# Reading a minibinder interface on a Maribacter STAS/SEC14 protein

The target is a STAS/SEC14 domain-containing protein from Maribacter, possibly just one domain of it.

Target sequence: MIKLRDTPYYNRAIHEINYSFGDFYLFDTFVVGEIHEDILFSWNEHGKQLFEVLFDLYDNNGKDIVYISNRVNDYSVIPTDWKKFHKFGFMLKAYGIISYTQTGLFNAMLERMFVNTKLRWFNSLEDAIQWVGKLSNSNVLTPLEYKSTIFHSE

Its binding site combines a strand, a neighboring helical surface and a loop near the C-terminus. The binder is an 88-residue miniprotein.

Starting binder: SPRLKRFEGVVTDNETGEVVERLDEDDVSDFLADMDLRNPLRIAERLRRRIVREGVLDPGIYTLRFRIELDDGRTLSAKETFRVELLN

Backbone model:
Amino acid sequence: MIKLRDTPYYNRAIHEINYSFGDFYLFDTFVVGEIHEDILFSWNEHGKQLFEVLFDLYDNNGKDIVYISNRVNDYSVIPTDWKKFHKFGFMLKAYGIISYTQTGLFNAMLERMFVNTKLRWFNSLEDAIQWVGKLSNSNVLTPLEYKSTIFHSE
Amino acid sequence: SPRLKRFEGVVTDNETGEVVERLDEDDVSDFLADMDLRNPLRIAERLRRRIVREGVLDPGIYTLRFRIELDDGRTLSAKETFRVELLN
């Protein structure tokens, strides 16, 4: 298992957000999220905070954005909270889950029962990112465009 | 809305690795007083614009990284990399 910050992809993230509950890496067409060990992930305490920021950042209510859950840590999800996420209205093009353990795979299967978005499992970050490229018909690792701030030389 | 309790920010020149700006809560409290401090990307945008407007940064690539603590116990940090350009 590999954390995103320990891969070459880290230098391609446009933004990084670190909460007490997880680390999030924002790319042009996808987001990688890594929840911390032993978190009970809920919409009200964790998800709403993150997705309000993503809603503000990404165009079209996120309809072209893939979310990838890189499950390098053991944590729990409240599966029925997916109903609250769907009601919030951040659309997501697709949802990817990277699981490295049988327990993680079982938990991902439970989540599938509540997810309305296209969902796929992976056992590597590389395969998940290649999948994003196929969904977007684009190279997801194109050269970075940094936000520009312009000043006059006076 | 939660209030700012602590702030630490640095701007690093990506080419040299040098810290070119440091900010603490005394530097930013009035400037951020009207913001929703739960949206770190909006904070980053406002800080970036102020740093470039008020700073003497050569054209180049820089990284803003900051950490905040709110009075409701929340902590968060964020990173944004940006380009400074001359406008003629």

The binder's fourth strand pairs with the target strand around Glu16 and Asn18, then with the target loop from Lys147 to Phe151. Its second helix lies against target Ile17, Val53 and Leu57.

All structures and binding effects here are a prediction model's estimates, not measurements. Each mutant is built on and compared with the reference, the best design so far. Substitutions are always in the binder.

## 1. What does aspartate do at position 39?

This mutant has aspartate in place of Asn39, a loop residue that rests on target Val53 and hydrogen-bonds to target Asp56.

Prediction: Affinity is predicted to be lower, so the reference stays. The new carboxylate sits close to Asp56, probably trading a hydrogen bond for repulsion.

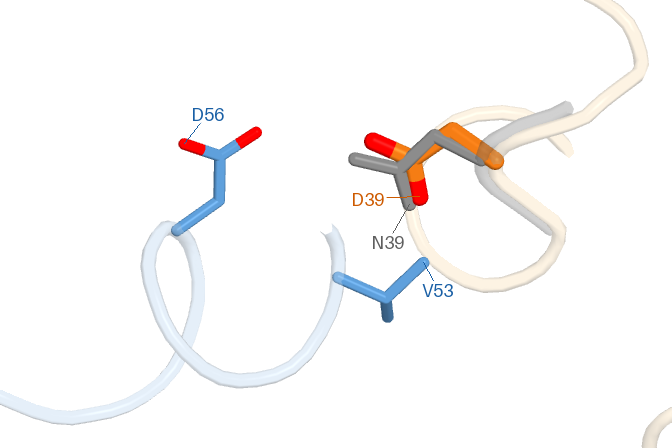
Aspartate in place of Asn39 near target Val53 and Asp56, with the old side chain gray, the new one orange and target residues blue. The close-ups each come from a single predicted structure, whose polar contacts are dashed; some don't hold up in repeat predictions, and the text doesn't count them.

## 2. What about changing positions 40 and 85?

Lysine stands in place of Pro40, which touches target Ile17, and isoleucine in place of Glu85, which hydrogen-bonds to target Ser148 and pairs through its backbone with Thr149 and Phe151.

Prediction: The mutant ranks far lower, with no reliable placement on the target. Losing proline's rigidity or glutamate's hydrogen bond could each contribute.

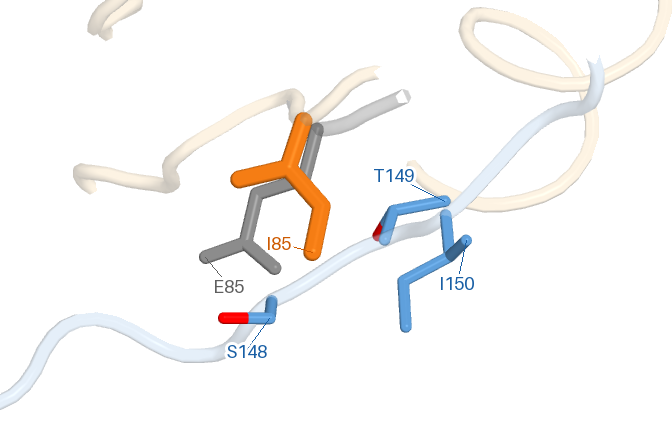
Isoleucine in place of Glu85, overlaid on the reference pose, with target Ser148, Thr149 and Ile150.

## 3. How does alanine compare with serine at 77?

Here we have alanine in place of Ser77, a fourth-strand residue that hydrogen-bonds to target Asn18 through both backbone and side chain.

Prediction: The mutant is predicted to bind more tightly and becomes the reference. Only the backbone bond remains, suggesting that the hydroxyl is dispensable here. The contacts do not explain the gain.

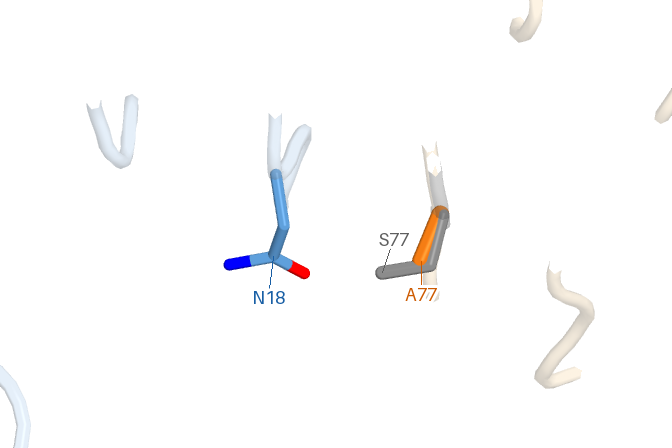
Alanine in place of Ser77 beside target Asn18.

## 4. What happens when 39, 80 and 82 change together?

The substitutions are valine in place of Asn39, tyrosine in place of Glu80 and threonine in place of Phe82. Asn39 contacts target Val53 and Asp56, Glu80 hydrogen-bonds to target His15, and Phe82 grazes target Thr149.

Prediction: Predicted affinity is much lower, and the binding mode is uncertain. Two hydrogen-bonding side chains and an aromatic ring are replaced at once, so the cause is unresolved.

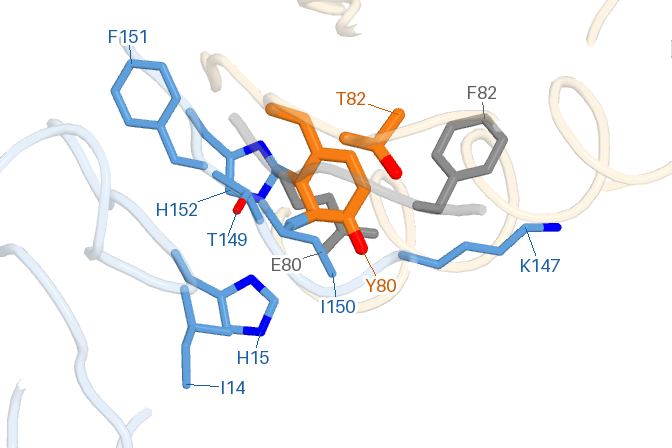
Tyrosine in place of Glu80 and threonine in place of Phe82, with target Ile14, His15, Lys147 and Thr149 through His152.

## 5. And positions 40, 65 and 80?

This mutant carries tryptophan in place of Pro40, asparagine in place of Arg65 and aspartate in place of Glu80. Pro40 meets target Ile17 and Glu80 meets His15. Arg65, though near target Arg5, hydrogen-bonds to Tyr10 and forms a salt bridge with Glu16.

Prediction: The combination is predicted to destabilize the complex severely, leaving no dependable pose. Asparagine cannot form the salt bridge, aspartate has less reach, and tryptophan may crowd the helix.

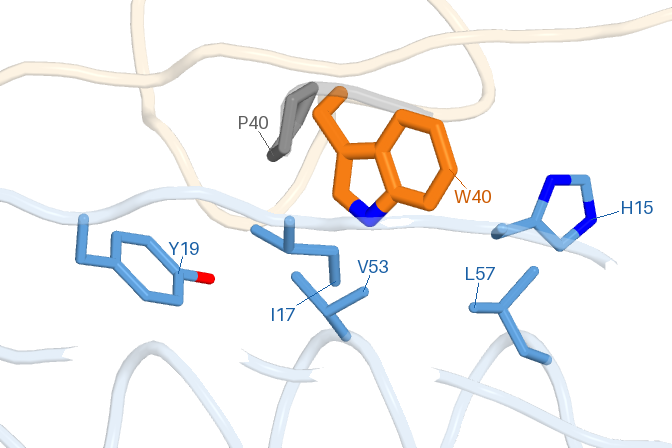
Tryptophan in place of Pro40 among target His15, Ile17, Tyr19, Val53 and Leu57.

## 6. What do hydroxyl side chains do at 41, 82 and 85?

Serine goes in place of Leu41, and threonine in place of both Phe82 and Glu85. Leu41 nestles among target His15, Ile17, Val53 and Leu57. Phe82 brushes target Thr149, and Glu85's backbone bonds to Phe151.

Prediction: These changes are predicted to be very harmful, and the model cannot settle on a complex. Serine would leave a largely hydrophobic patch unfilled, a plausible cause but not an isolated one.

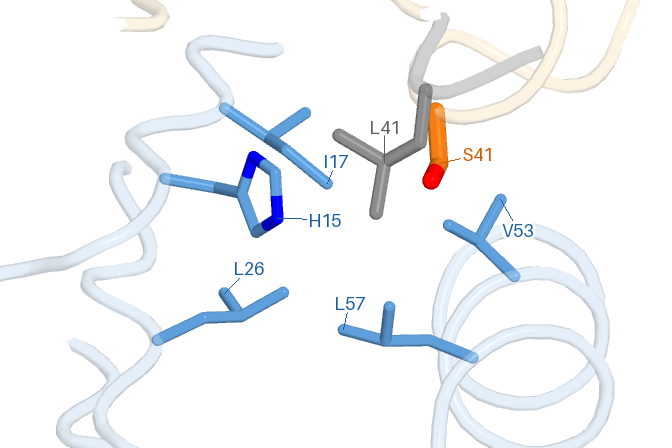
Serine in place of Leu41, overlaid on the reference pose, with target His15, Ile17, Leu26, Val53 and Leu57.

## 7. How do branched side chains fare at 39 and 80?

Next come isoleucine in place of Asn39 and valine in place of Glu80. The original residues hydrogen-bond to target Asp56 and His15, respectively.

Prediction: Binding is predicted to be far weaker, with no trustworthy pose. Neither new side chain can hydrogen-bond, which may leave those polar target residues without partners.

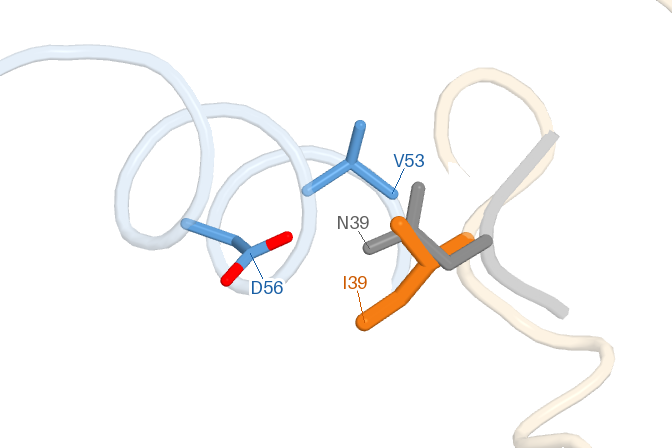
Isoleucine in place of Asn39, overlaid on the reference pose, near target Val53 and Asp56.

## 8. What if that isoleucine comes with two glutamates?

Isoleucine in place of Asn39 is joined by glutamate in place of both Arg83 and Leu87. Asn39 contacts target Val53 and Asp56, Arg83's backbone bonds to Thr149, and Leu87 leans on His152.

Prediction: This mutant ranks far below the reference and docks unconvincingly. Lost packing at 87 or added negative charge may matter, but the changes cannot be separated from the isoleucine.

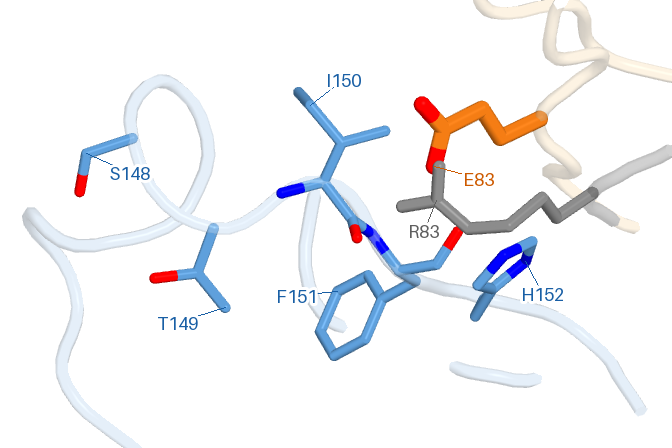
Glutamate in place of Arg83 beside target Ser148 through His152.

## 9. What follows from replacing two arginines?

We now have lysine in place of Arg38 and glutamate in place of Arg74. The arginines make only glancing contact with target Val53 and Gln49, respectively.

Prediction: Predicted affinity is higher, making this the reference. Lys38 skims target Tyr19, Gln49 and Val53, and Glu74 skims Ser20, while binder Lys79 loses its hydrogen bond to target Tyr10. Such light contacts offer no clear explanation.

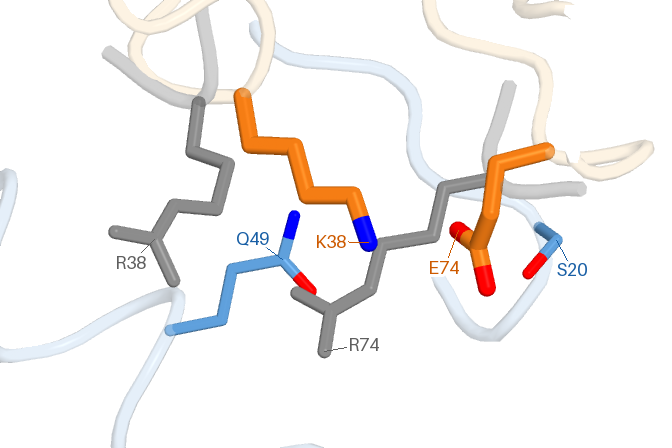
Lysine in place of Arg38 and glutamate in place of Arg74, with target Ser20 and Gln49.

## 10. What about two valines and serine at 77?

This mutant has valine in place of both Glu45 and Phe66, neither of which steadily touches the target. It also has serine in place of Ala77, which packs and backbone-pairs with target Asn18.

Prediction: The trio is predicted to stabilize the complex and is carried forward. Ser77 regains its side-chain bond, while the valines make no lasting target contact. Binder Lys38 gains a backbone hydrogen bond to target Gln49, Val52 packs against Thr149, and Lys79 bonds to the Ala13 backbone. Binder Pro40 loosens from target Ile17, and Leu41 from Leu57.

Since alanine earlier outranked serine, the valines may be helping indirectly by shifting how the binder sits.

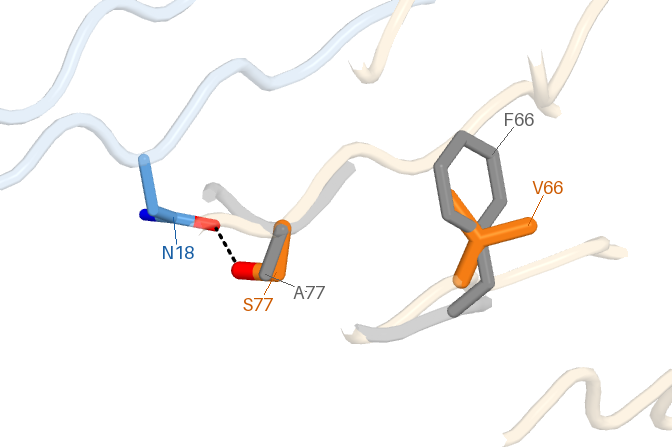
Serine in place of Ala77 and valine in place of Phe66, with target Asn18.

## 11. How does glutamate behave at position 40?

The only substitution is glutamate in place of Pro40, which now just brushes target Ile17 and Tyr19.

Prediction: The mutant is predicted to bind much more weakly, without a credible pose. Proline may shape the start of the helix, or charge may suit this hydrophobic surface poorly. The first idea also fits the earlier lysine and tryptophan mutants.

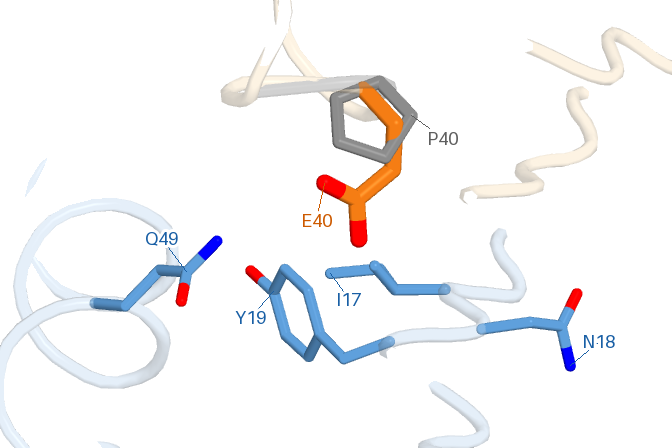
Glutamate in place of Pro40, overlaid on the reference pose, with target Ile17, Asn18, Tyr19 and Gln49.

## 12. What happens at arginines 48 and 65?

Lysine comes in place of Arg48, which hydrogen-bonds to target Thr149, and valine in place of Arg65, the partner of target Tyr10 and Glu16.

Prediction: Predicted affinity falls sharply, and the placement becomes unreliable. Like asparagine before it, valine removes the salt bridge, though lysine may also fail to reproduce arginine's hydrogen bond.

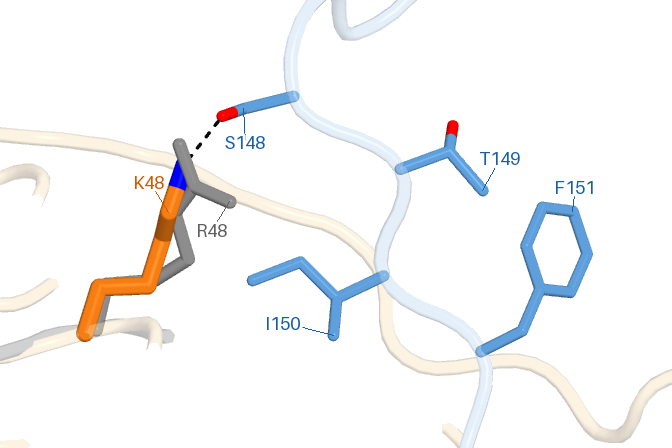
Lysine in place of Arg48 near target Ser148 through Phe151.

## 13. What do larger residues do at 75 and 77?

This mutant has tryptophan in place of Thr75, which lightly touches target Asn18, Tyr19 and Ser20, and threonine in place of Ser77, which bonds to Asn18.

Prediction: The pair is predicted to be strongly harmful, and no well-defined complex emerges. Either addition could crowd the paired strands.

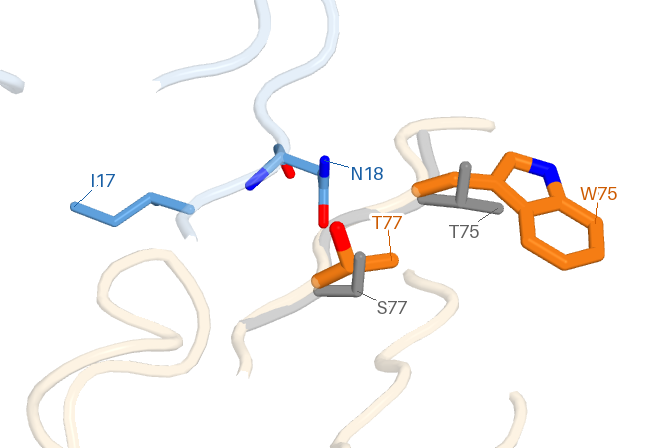
Threonine in place of Ser77 and tryptophan in place of Thr75, overlaid on the reference pose, with target Ile17 and Asn18.

## 14. How do histidine at 79 and methionine at 87 fare?

Histidine stands in place of Lys79, which reaches the target's Ala13 backbone and packs and pairs with Glu16. Methionine stands in place of Leu87, which rests on target Ile150 and His152.

Prediction: The mutant ranks much lower. His79 touches target Tyr10, His15 and Glu16, hydrogen-bonding to the last, but loses Ala13. Met87 keeps only His152. Binder Arg48 and Val52 let go of target Thr149, and Glu80 loses its bond to His15. These losses apparently outweigh the new contacts.

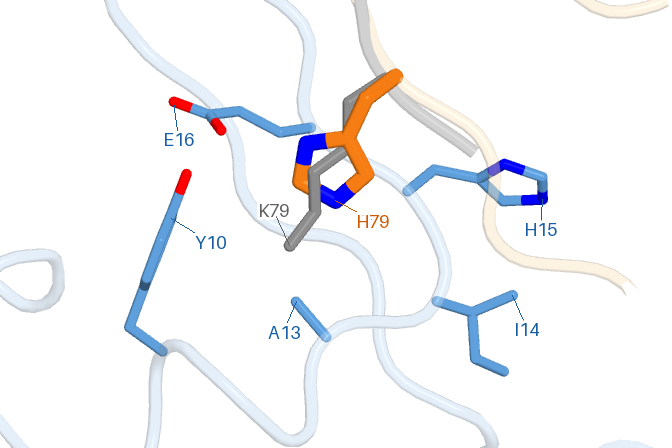
Histidine in place of Lys79 with target Tyr10 and Ala13 through Glu16.

## 15. What does glycine do at position 79?

Here the sole change is glycine in place of Lys79, the residue contacting target Ala13 and Glu16.

Prediction: Glycine is predicted to destabilize the complex greatly. Backbone pairing with Glu16 survives, but the packing and the Ala13 bond disappear. Lysine's reach and charge probably matter, consistent with the histidine mutant, and glycine may also loosen the strand.

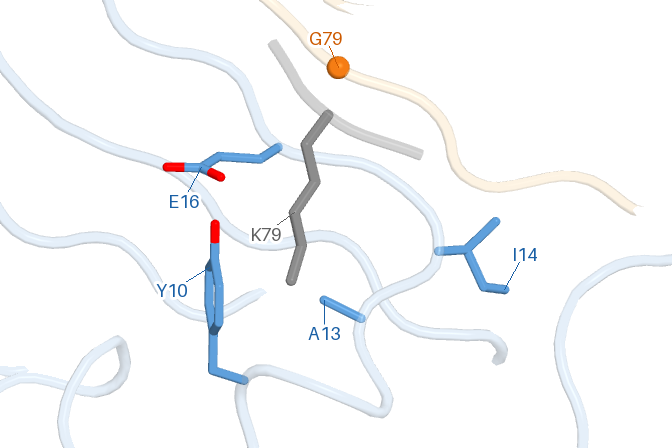
Glycine in place of Lys79 with target Tyr10, Ala13, Ile14 and Glu16.

## 16. What about positions 53 and 76?

The substitutions are serine in place of Arg53, which grazes target Phe151, and aspartate in place of Leu76, which lies against target Tyr19.

Prediction: Binding is predicted to be far weaker, and the pose is unresolved. A carboxylate is probably a poor substitute for leucine against an aromatic ring, although serine may contribute too.

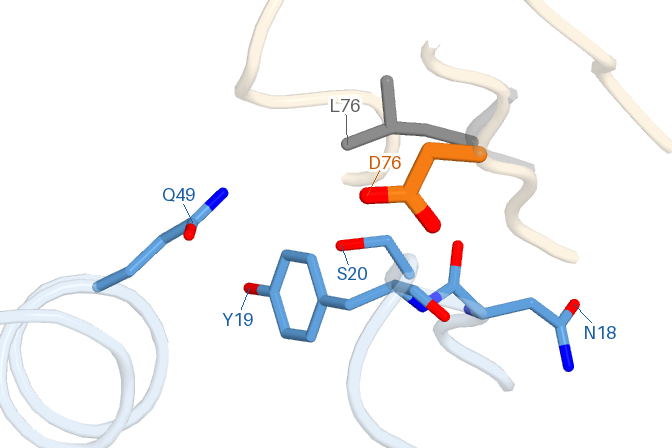
Aspartate in place of Leu76, overlaid on the reference pose, with target Asn18, Tyr19, Ser20 and Gln49.

## 17. What does threonine alone do at 77?

This mutant has only threonine in place of Ser77, which packs against target Asn18 and bonds to it through backbone and side chain.

Prediction: It ranks far lower, with no convincing pose, so threonine is enough to cause a large drop without tryptophan at 75. Both alanine and serine fit here, suggesting that there is no room for the extra methyl branch.

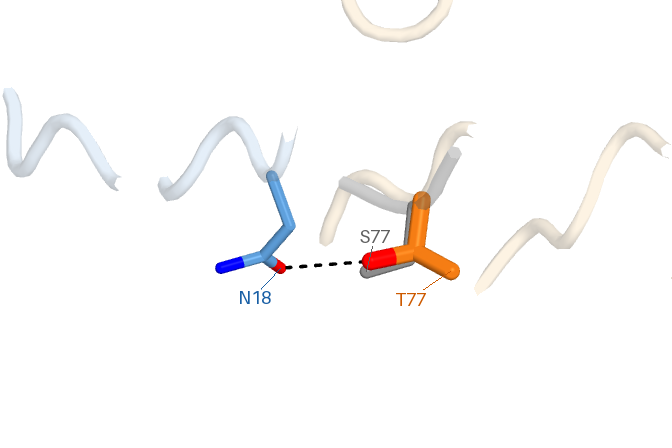
Threonine in place of Ser77 beside target Asn18.

## What this target wants from a binder

The best design is mutant 10, which ranks far higher than the start and has a confidently predicted interface. Its net substitutions are lysine in place of Arg38, valine in place of Glu45 and Phe66, and glutamate in place of Arg74.

Final binder: SPRLKRFEGVVTDNETGEVVERLDEDDVSDFLADMDLKNPLRIAVRLRRRIVREGVLDPGIYTLRVRIELDDGETLSAKETFRVELLN

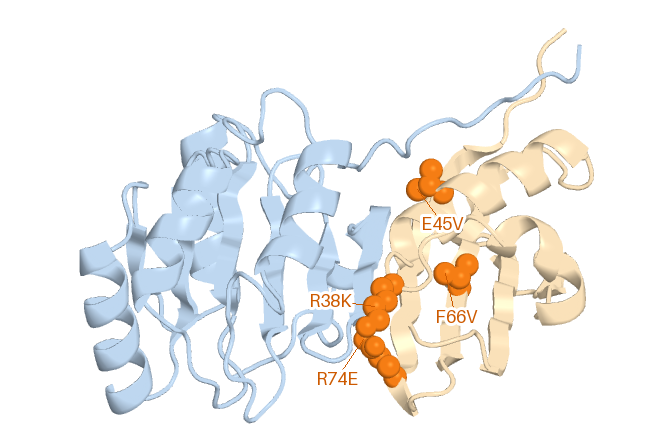
The final complex, with the target pale blue, the binder pale orange and side chains that differ from the start as orange spheres.

The predictions favor a binder strand that pairs with target Ile14, Glu16 and Asn18, then with Lys147 and Thr149. Single substitutions give the clearest guidance: keep binder position 77 small and unbranched, retain lysine at 79 and proline at 40, and avoid aspartate at 39, beside target Asp56.

The remaining preferences rest on modelled contacts and combined substitutions. Hydrophobic binder residues cover the target's nonpolar patches: Leu41 on Ile17 and Val53, Val52 on Phe151, Ile61 on Tyr146, Leu76 on Tyr19, and Leu87 on Ile150. Long polar binder side chains supply hydrogen bonds: Arg48 to Thr149, Arg65 to Tyr10 and Glu16, Glu74 to Ser20, Glu80 to His15, and Glu85 to Ser148.

The predictions argue against shortening those polar side chains or putting polar residues on the hydrophobic patches. They leave more freedom at the rim and away from the interface, where all the retained changes lie.